User: The target is a cystatin domain from Hexamita inflata.

Target sequence: MSCGHNCKCGGVQQQTNTDLDEMVRAGLVQKLEEKGKHFVKVTKKTTQVVSGIMYSLELELQEGKAFVKLWAKADRTFELVEYKDL

Starting minibinder sequence: SEAEDRAFVRFMINWIQLALSQGKFRAAVEAARTLFRRMGVDPNDPEQLRRFGRKYPDAGRLAMDVLRAANQ

Predicted structure:
Amino acid sequence: MSCGHNCKCGGVQQQTNTDLDEMVRAGLVQKLEEKGKHFVKVTKKTTQVVSGIMYSLELELQEGKAFVKLWAKADRTFELVEYKDL
Amino acid sequence: SEAEDRAFVRFMINWIQLALSQGKFRAAVEAARTLFRRMGVDPNDPEQLRRFGRKYPDAGRLAMDVLRAANQ
Repeated sequence: MSCGHNCKCGGVQQQTNTDLDEMVRAGLVQKLEEKGKHFVKVTKKTTQVVSGIMYSLELELQEGKAFVKLWAKADRTFELVEYKDL
Repeated sequence: SEAEDRAFVRFMINWIQLALSQGKFRAAVEAARTLFRRMGVDPNDPEQLRRFGRKYPDAGRLAMDVLRAANQ
């Protein structure tokens, strides 16, 4: 029952960490809905420290793929700095 | 609400940790100060710190470690 290969297989490598904090995900969903877009999932994520966190995200939407830059600010507000249909 | 506060505190922890990982110590200090300000905690008041730390021990420890390092 012991297996080193199962440990390797069980350690599925996330090549990118695409998880979003609950606050950030809720803000993203709201900003997308204001544009008539319906969030499905994040497929790529990078982050940059600014006054807050700038998220550069590739998204899957019901409408298709998109790229966004989302600024999550310390006052719990969000700004959709860039939106581009892909 | 308490759920919204926990989500905010988690976001602030991530911001501080991200800043530290990038060597952006001044940004980490500003994030730590912002956390206490937005949560209504005076970091110079031991009772407020103790109360905050009981509710958010990881955030309290991280933010205070950053602020103490800033005073060195």

All structures and binding effects here come from calculation, not experiment.

What happens with leucine in place of the binder's Phe11 and glutamate in place of its Gln22?

Expert: Predicted binding is much weaker, so the starting design remains the reference. Both positions lie in the binder's first helix, where Phe11 nestles among the target's Met23, Val24, Ile53 and Ala72, and Gln22 rests against the target's Val49. The mutant has no reliable placement on the target, and this pair cannot show which replacement is responsible.

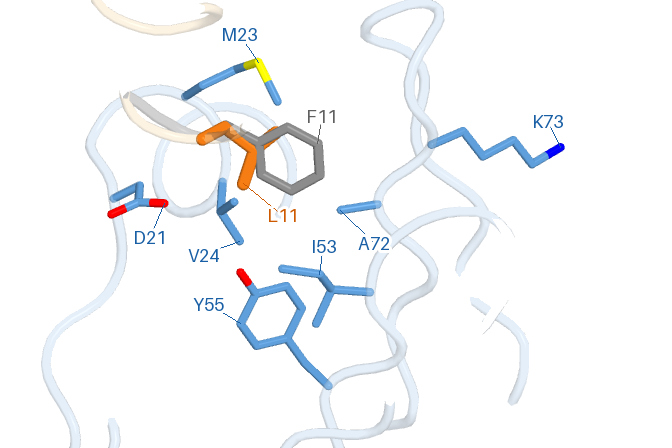
Leucine in place of Phe11, overlaid on the earlier pose near target Met23, Val24, Ile53 and Ala72, with the old side chain gray, the new one orange and target residues blue. In every panel, a dashed line is a polar contact in that particular model; a bond that most other predictions lack is treated as absent in the text.

User: What about aspartate in place of the binder's Ala27?

Expert: Predicted binding is essentially unchanged. Ala27, in the second helix, only grazes the target's Val49. Aspartate makes fuller contact, but the binder's Trp15 loses its hydrogen bond to the backbone of target Gly52. The reference keeps alanine.

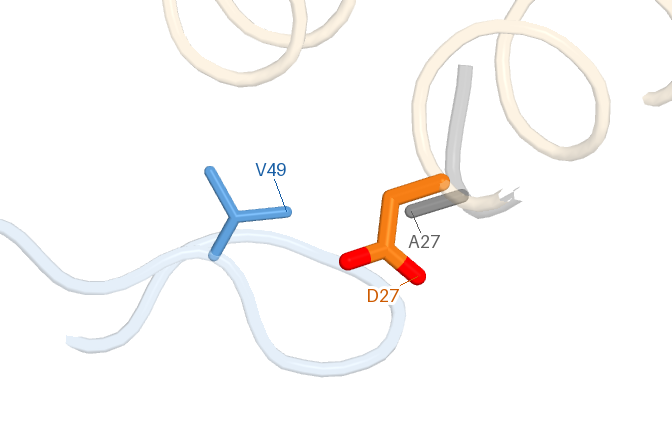
Aspartate in place of Ala27, beside target Val49.

User: And leucine in place of Phe11 on its own?

Expert: This mutant is predicted to bind far worse, and it cannot be positioned with confidence. The leucine is therefore enough for a large loss without the glutamate at position 22. It is hydrophobic but smaller than phenylalanine, and probably cannot span the target's nonpolar patch as the flat ring does.

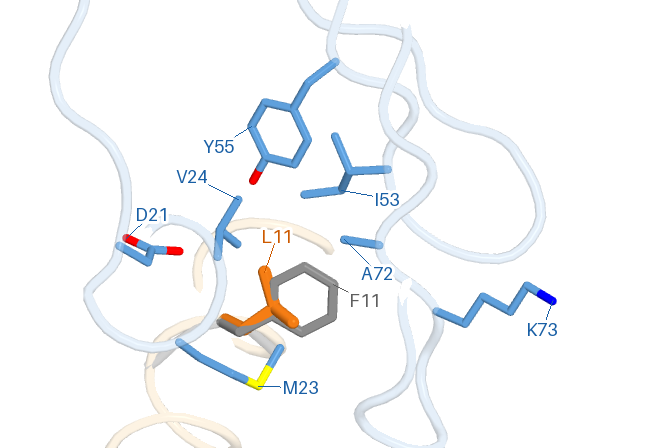
Leucine in place of Phe11, overlaid on the earlier pose near target Met23, Val24, Ile53 and Ala72.

User: How does the binder fare with phenylalanine in place of Leu18 and glutamine in place of Arg38?

Expert: Predicted binding is reduced. In the reference, Leu18 in the first helix lies against the target's Val49 and Ile53, while Arg38 in the second helix touches the target's Asp75. The mutant's pose is uncertain. A rigid ring might crowd those branched target side chains, but either replacement could be the cause.

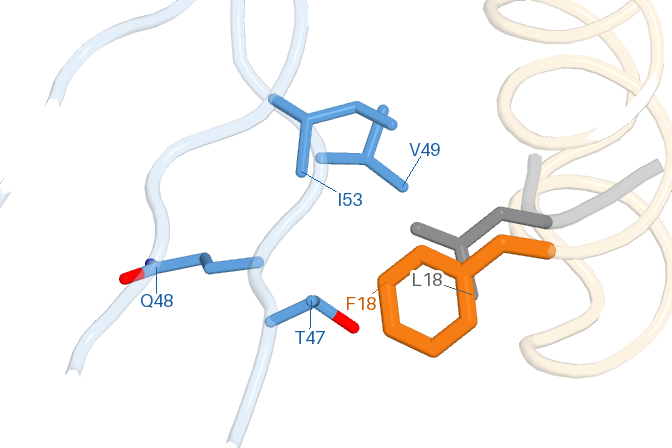
Phenylalanine in place of Leu18, near target Thr47, Val49 and Ile53.

User: What does tyrosine in place of the binder's Phe11 do?

Expert: It is expected to reduce affinity, though less severely than leucine, and no dependable pose emerges. Tyrosine keeps the ring but brings a hydroxyl to the greasy surface around the target's Met23, Val24 and Ile53. Together, these mutants suggest that the site prefers a side chain both aromatic and wholly nonpolar.

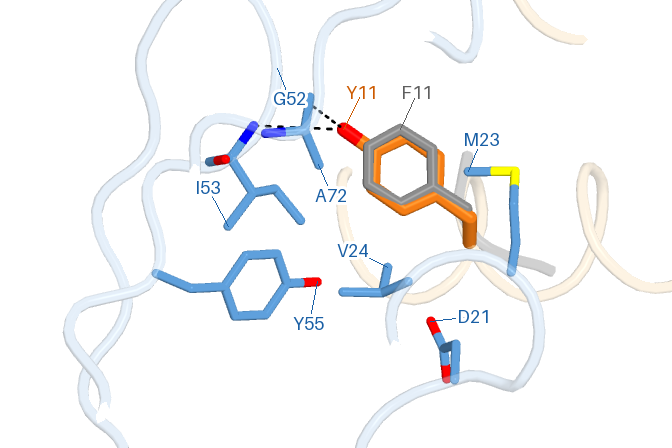
Tyrosine in place of Phe11, near target Met23, Val24, Ile53 and Ala72.

User: Next door in the same helix, what about tyrosine in place of Arg10?

Expert: The calculation strongly disfavors it and finds no convincing arrangement of the complex. The binder's Arg10 only brushes the target's Asp21, so direct contact does little to explain such a loss. Its positive charge may help near that acidic residue even without a steady salt bridge.

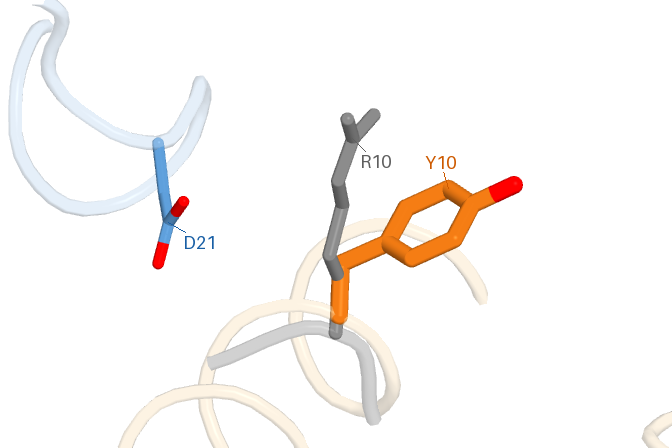
Tyrosine in place of Arg10, near target Asp21.

User: Suppose the binder has methionine in place of Phe8 and phenylalanine in place of Leu18.

Expert: Predicted binding is much weaker, with the pose unresolved. Phe8, early in the first helix, sits against the target's Met23 and Arg76, and flexible methionine may be a poor substitute for its broad face. Leu18's fit against the target's Val49 and Ile53 is at stake too, so the loss cannot be assigned to one position.

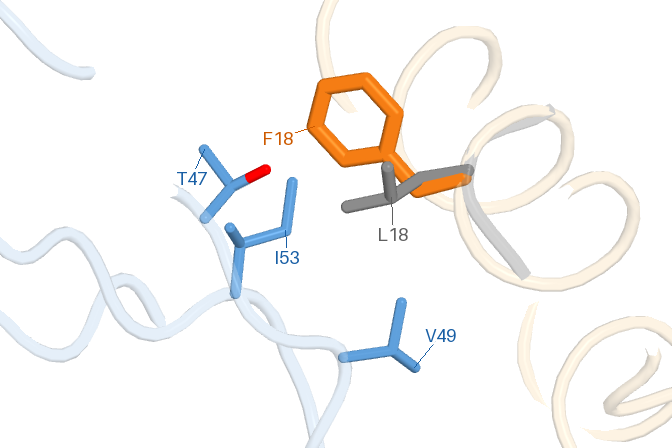
Phenylalanine in place of Leu18, overlaid on the earlier pose near target Thr47, Val49 and Ile53.

User: What about methionine in place of Arg10 together with aspartate in place of Asn14?

Expert: This pair is expected to reduce affinity sharply, and it yields no trustworthy pose. The binder's Asn14, a helical turn beyond Arg10, hydrogen bonds to the target's Asp21. The mutant puts a negative charge by that carboxylate and removes a nearby positive one. Repulsion is plausible, although the two effects are not separated.

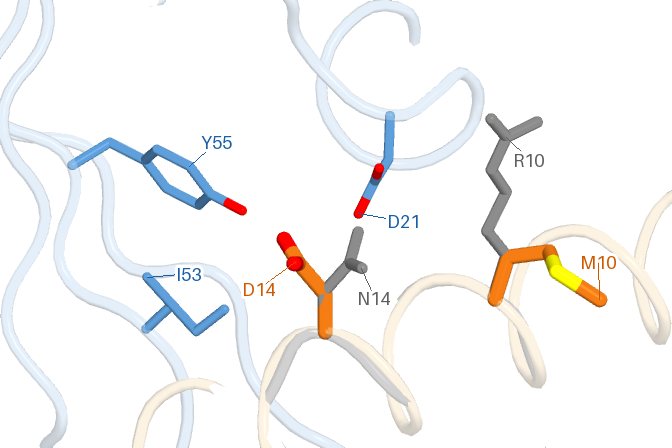
Methionine in place of Arg10 and aspartate in place of Asn14, overlaid on the earlier pose near target Asp21, Ile53 and Tyr55.

User: And tyrosine in place of the binder's Met12?

Expert: The binder is predicted to bind far worse, and its placement becomes doubtful. Met12, in the first helix, has no consistent contact with the target in the reference, so the contacts do not explain this. The bulky ring might disturb the binder's own packing or its approach to the target.

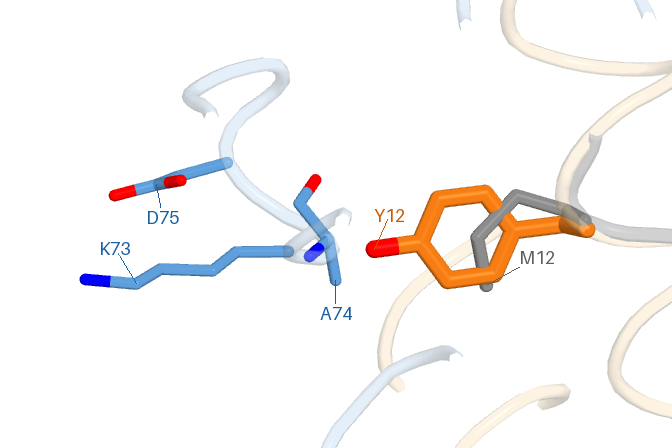
Tyrosine in place of Met12, overlaid on the earlier pose near target Lys73, Ala74 and Asp75.

User: What is the effect of tyrosine in place of the binder's Asn14?

Expert: Predicted binding is weaker, again without a reliable pose. Tyrosine can donate a hydrogen bond, but its hydroxyl sits much farther from the helix than asparagine's amide. A short, neutral donor probably suits the target's Asp21 better.

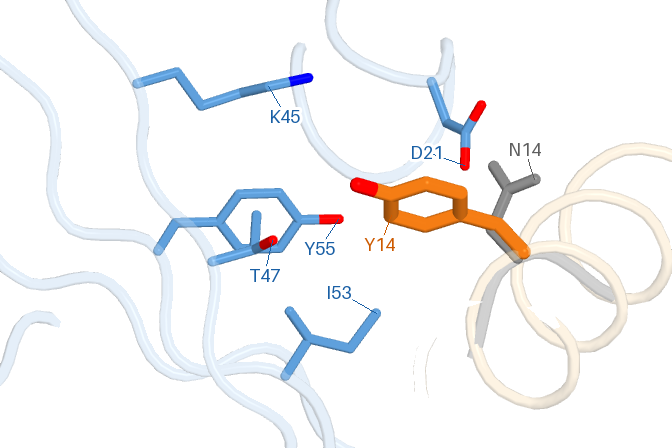
Tyrosine in place of Asn14, near target Asp21, Ile53 and Tyr55.

User: What about glutamine in place of Arg38 by itself?

Expert: Predicted binding is improved, and this mutant becomes the reference. Where arginine touched the target's Asp75, Gln38 engages the target's Arg76 through a backbone hydrogen bond, and the binder's Thr34 now meets target Ala74. Elsewhere, the binder's Gln22 loses its contact with target Val49, and its Lys24 loses a hydrogen bond to that residue's backbone.

A shorter, uncharged side chain may let the second helix settle closer to Arg76. The result also points to phenylalanine at position 18 as the likely liability when those two replacements are paired.

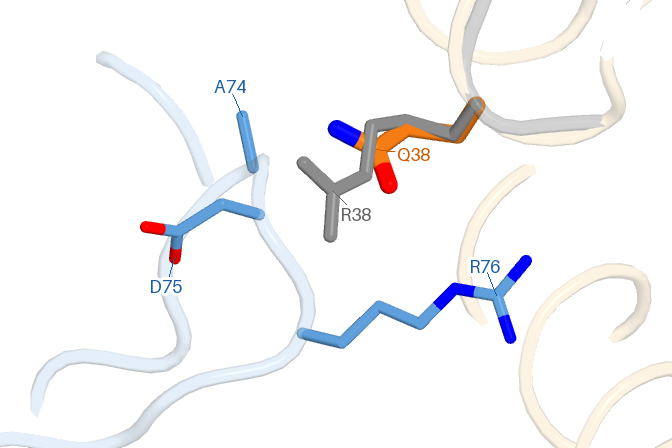
Glutamine in place of Arg38, with the old binder overlaid on the new pose near target Ala74, Asp75 and Arg76.

User: With Gln38 carried forward, what does glutamine in place of Ala19 do?

Expert: It is strongly disfavored by the calculation, which cannot settle on a pose. The binder's Ala19, late in the first helix, sets its methyl group against the target's Val49. There is probably too little room there for a longer, polar side chain.

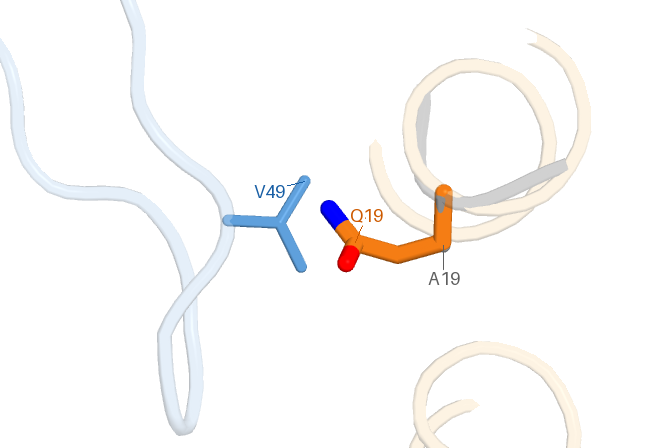
Glutamine in place of Ala19, overlaid on the earlier pose beside target Val49.

User: And methionine in place of the binder's Leu18?

Expert: This mutant is predicted to bind worse. Methionine keeps the contact with target Ile53 but trades Val49 for Thr47, while the binder's Lys24 regains its hydrogen bond to the Val49 backbone. Leucine's compact, branched shape may fit these strand residues more snugly than a flexible chain does.

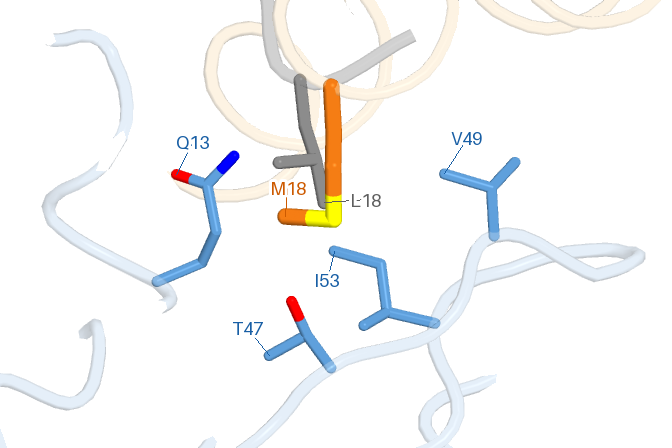
Methionine in place of Leu18, near target Thr47, Val49 and Ile53.

User: What about asparagine in place of the binder's Ser21?

Expert: Predicted binding stays about the same, and the reference keeps serine. Neither side chain makes lasting contact with the target from this spot near the end of the first helix. The binder's Leu18 does lose touch with target Val49, which suggests that losing this contact is not the whole explanation for the methionine mutant.

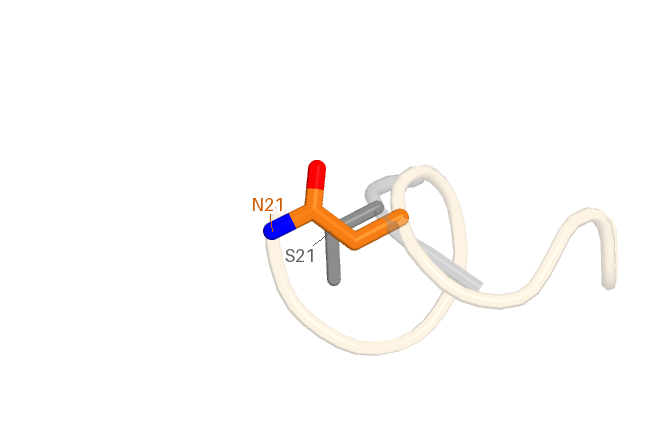
Asparagine in place of Ser21, with no target residue close enough to be drawn.

User: How about glutamine in place of Asn14 plus phenylalanine in place of Leu18?

Expert: Predicted binding is greatly reduced, and the binding mode is unclear. Glutamine keeps the amide but adds a carbon, possibly spoiling the hydrogen bond to target Asp21, while phenylalanine adds bulk by target Val49 and Ile53. Every mutant carrying Phe18 fares worse in the predictions, but each has a second replacement, so the ring's share remains uncertain.

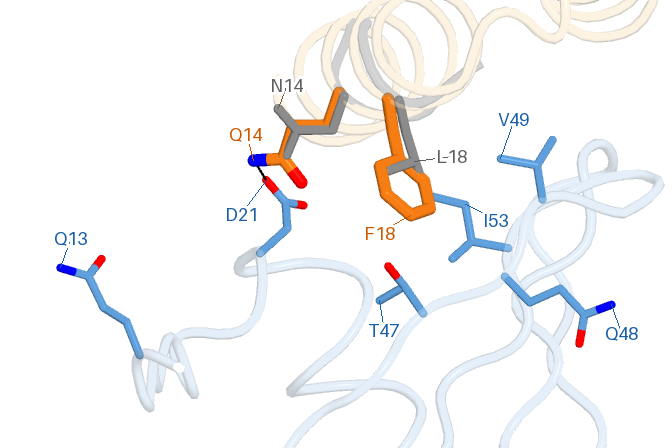
Glutamine in place of Asn14 and phenylalanine in place of Leu18, near target Asp21, Val49 and Ile53.

User: What happens with leucine in place of Trp15 and glutamine in place of Lys24?

Expert: Predicted binding is much stronger, and both replacements enter the reference. Trp15, in the middle of the first helix, lay against the target's Ser51, Gly52, Ile53 and Ala74 and hydrogen bonded to the Gly52 backbone. Leu15 gives up that bond, keeps touching Gly52 and Ile53, and reaches Val49. In the binder's loop, Gln24 touches target Val49 just as lysine did, and the binder's Met12 gains contact with target Ala74.

The smaller leucine may let the helix seat more closely. The contacts change mainly around position 15, but neither replacement appears alone, so the credit belongs to the pair.

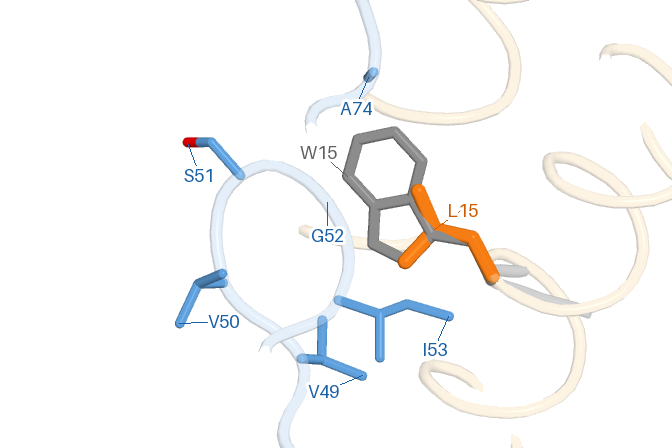
Leucine in place of Trp15, near target Val49, Gly52, Ile53 and Ala74.

User: And lysine in place of Ala7 with tryptophan in place of Gln38?

Expert: The combination is expected to reduce affinity, so the reference stands. Ala7, in the binder's first helix, touches target Met23, whereas lysine forms a salt bridge with target Glu22 instead. Tryptophan lies against the target's Asp75 and Arg76 but lacks the backbone hydrogen bond seen with Gln38. An exposed salt bridge and a larger ring may not repay what is lost, though either replacement could account for the result.

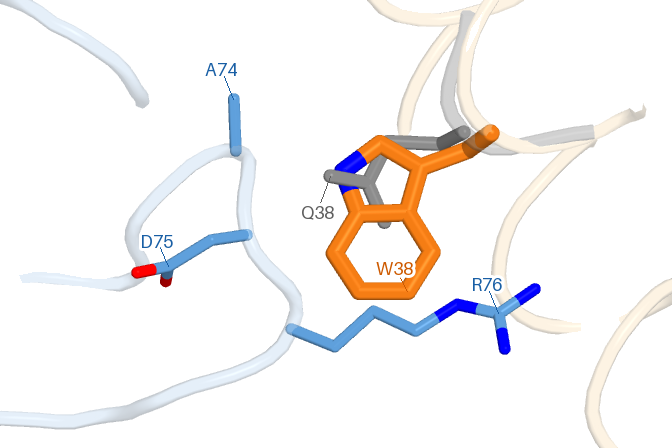
Tryptophan in place of Gln38, near target Ala74, Asp75 and Arg76.

User: Which design is best overall, and what does this target want from a binder?

Expert: The best has leucine in place of Trp15, glutamine in place of Lys24 and glutamine in place of Arg38. It is predicted to bind far better than the starting design, with a confidently modelled interface.

Final sequence: SEAEDRAFVRFMINLIQLALSQGQFRAAVEAARTLFRQMGVDPNDPEQLRRFGRKYPDAGRLAMDVLRAANQ

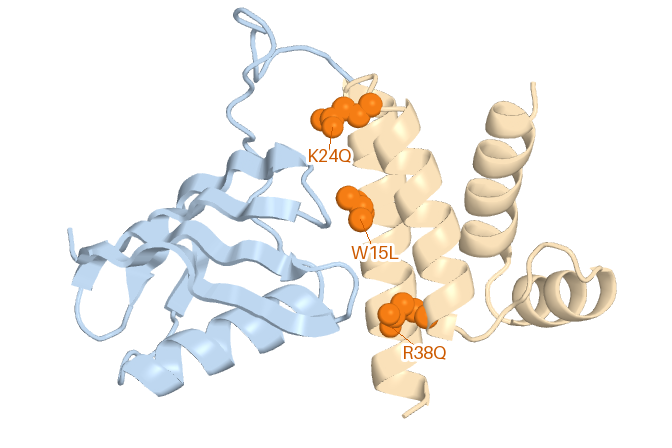
The whole final complex, with the target pale blue, the binder pale orange and the side chains that differ from the start as orange spheres.

The predictions favor a closely fitted nonpolar face on the binder's first helix. Phe11 supplies a plain aromatic ring to the target's Met23, Val24, Ile53 and Ala72, flanked by the binder's Ala7, Phe8 and Met12. Around the target's Val49 and Ile53, they favor modest side chains: leucine at binder positions 15 and 18 and alanine at 19, with Leu15 supported only alongside Gln24.

Polar contacts frame that face in the model. The binder's Asn14 offers a short, neutral donor to target Asp21, with Arg10 best kept nearby. The binder's Asp5 forms a salt bridge with target Arg76, which uncharged Gln38 also engages, while Thr34 rests against target Ala74.

The calculations argue against leucine or tyrosine at binder position 11, tyrosine at 10, 12 or 14, methionine at 18 and glutamine at 19. Less certainly, they also disfavor phenylalanine at 18 and a negative charge facing the target's Asp21.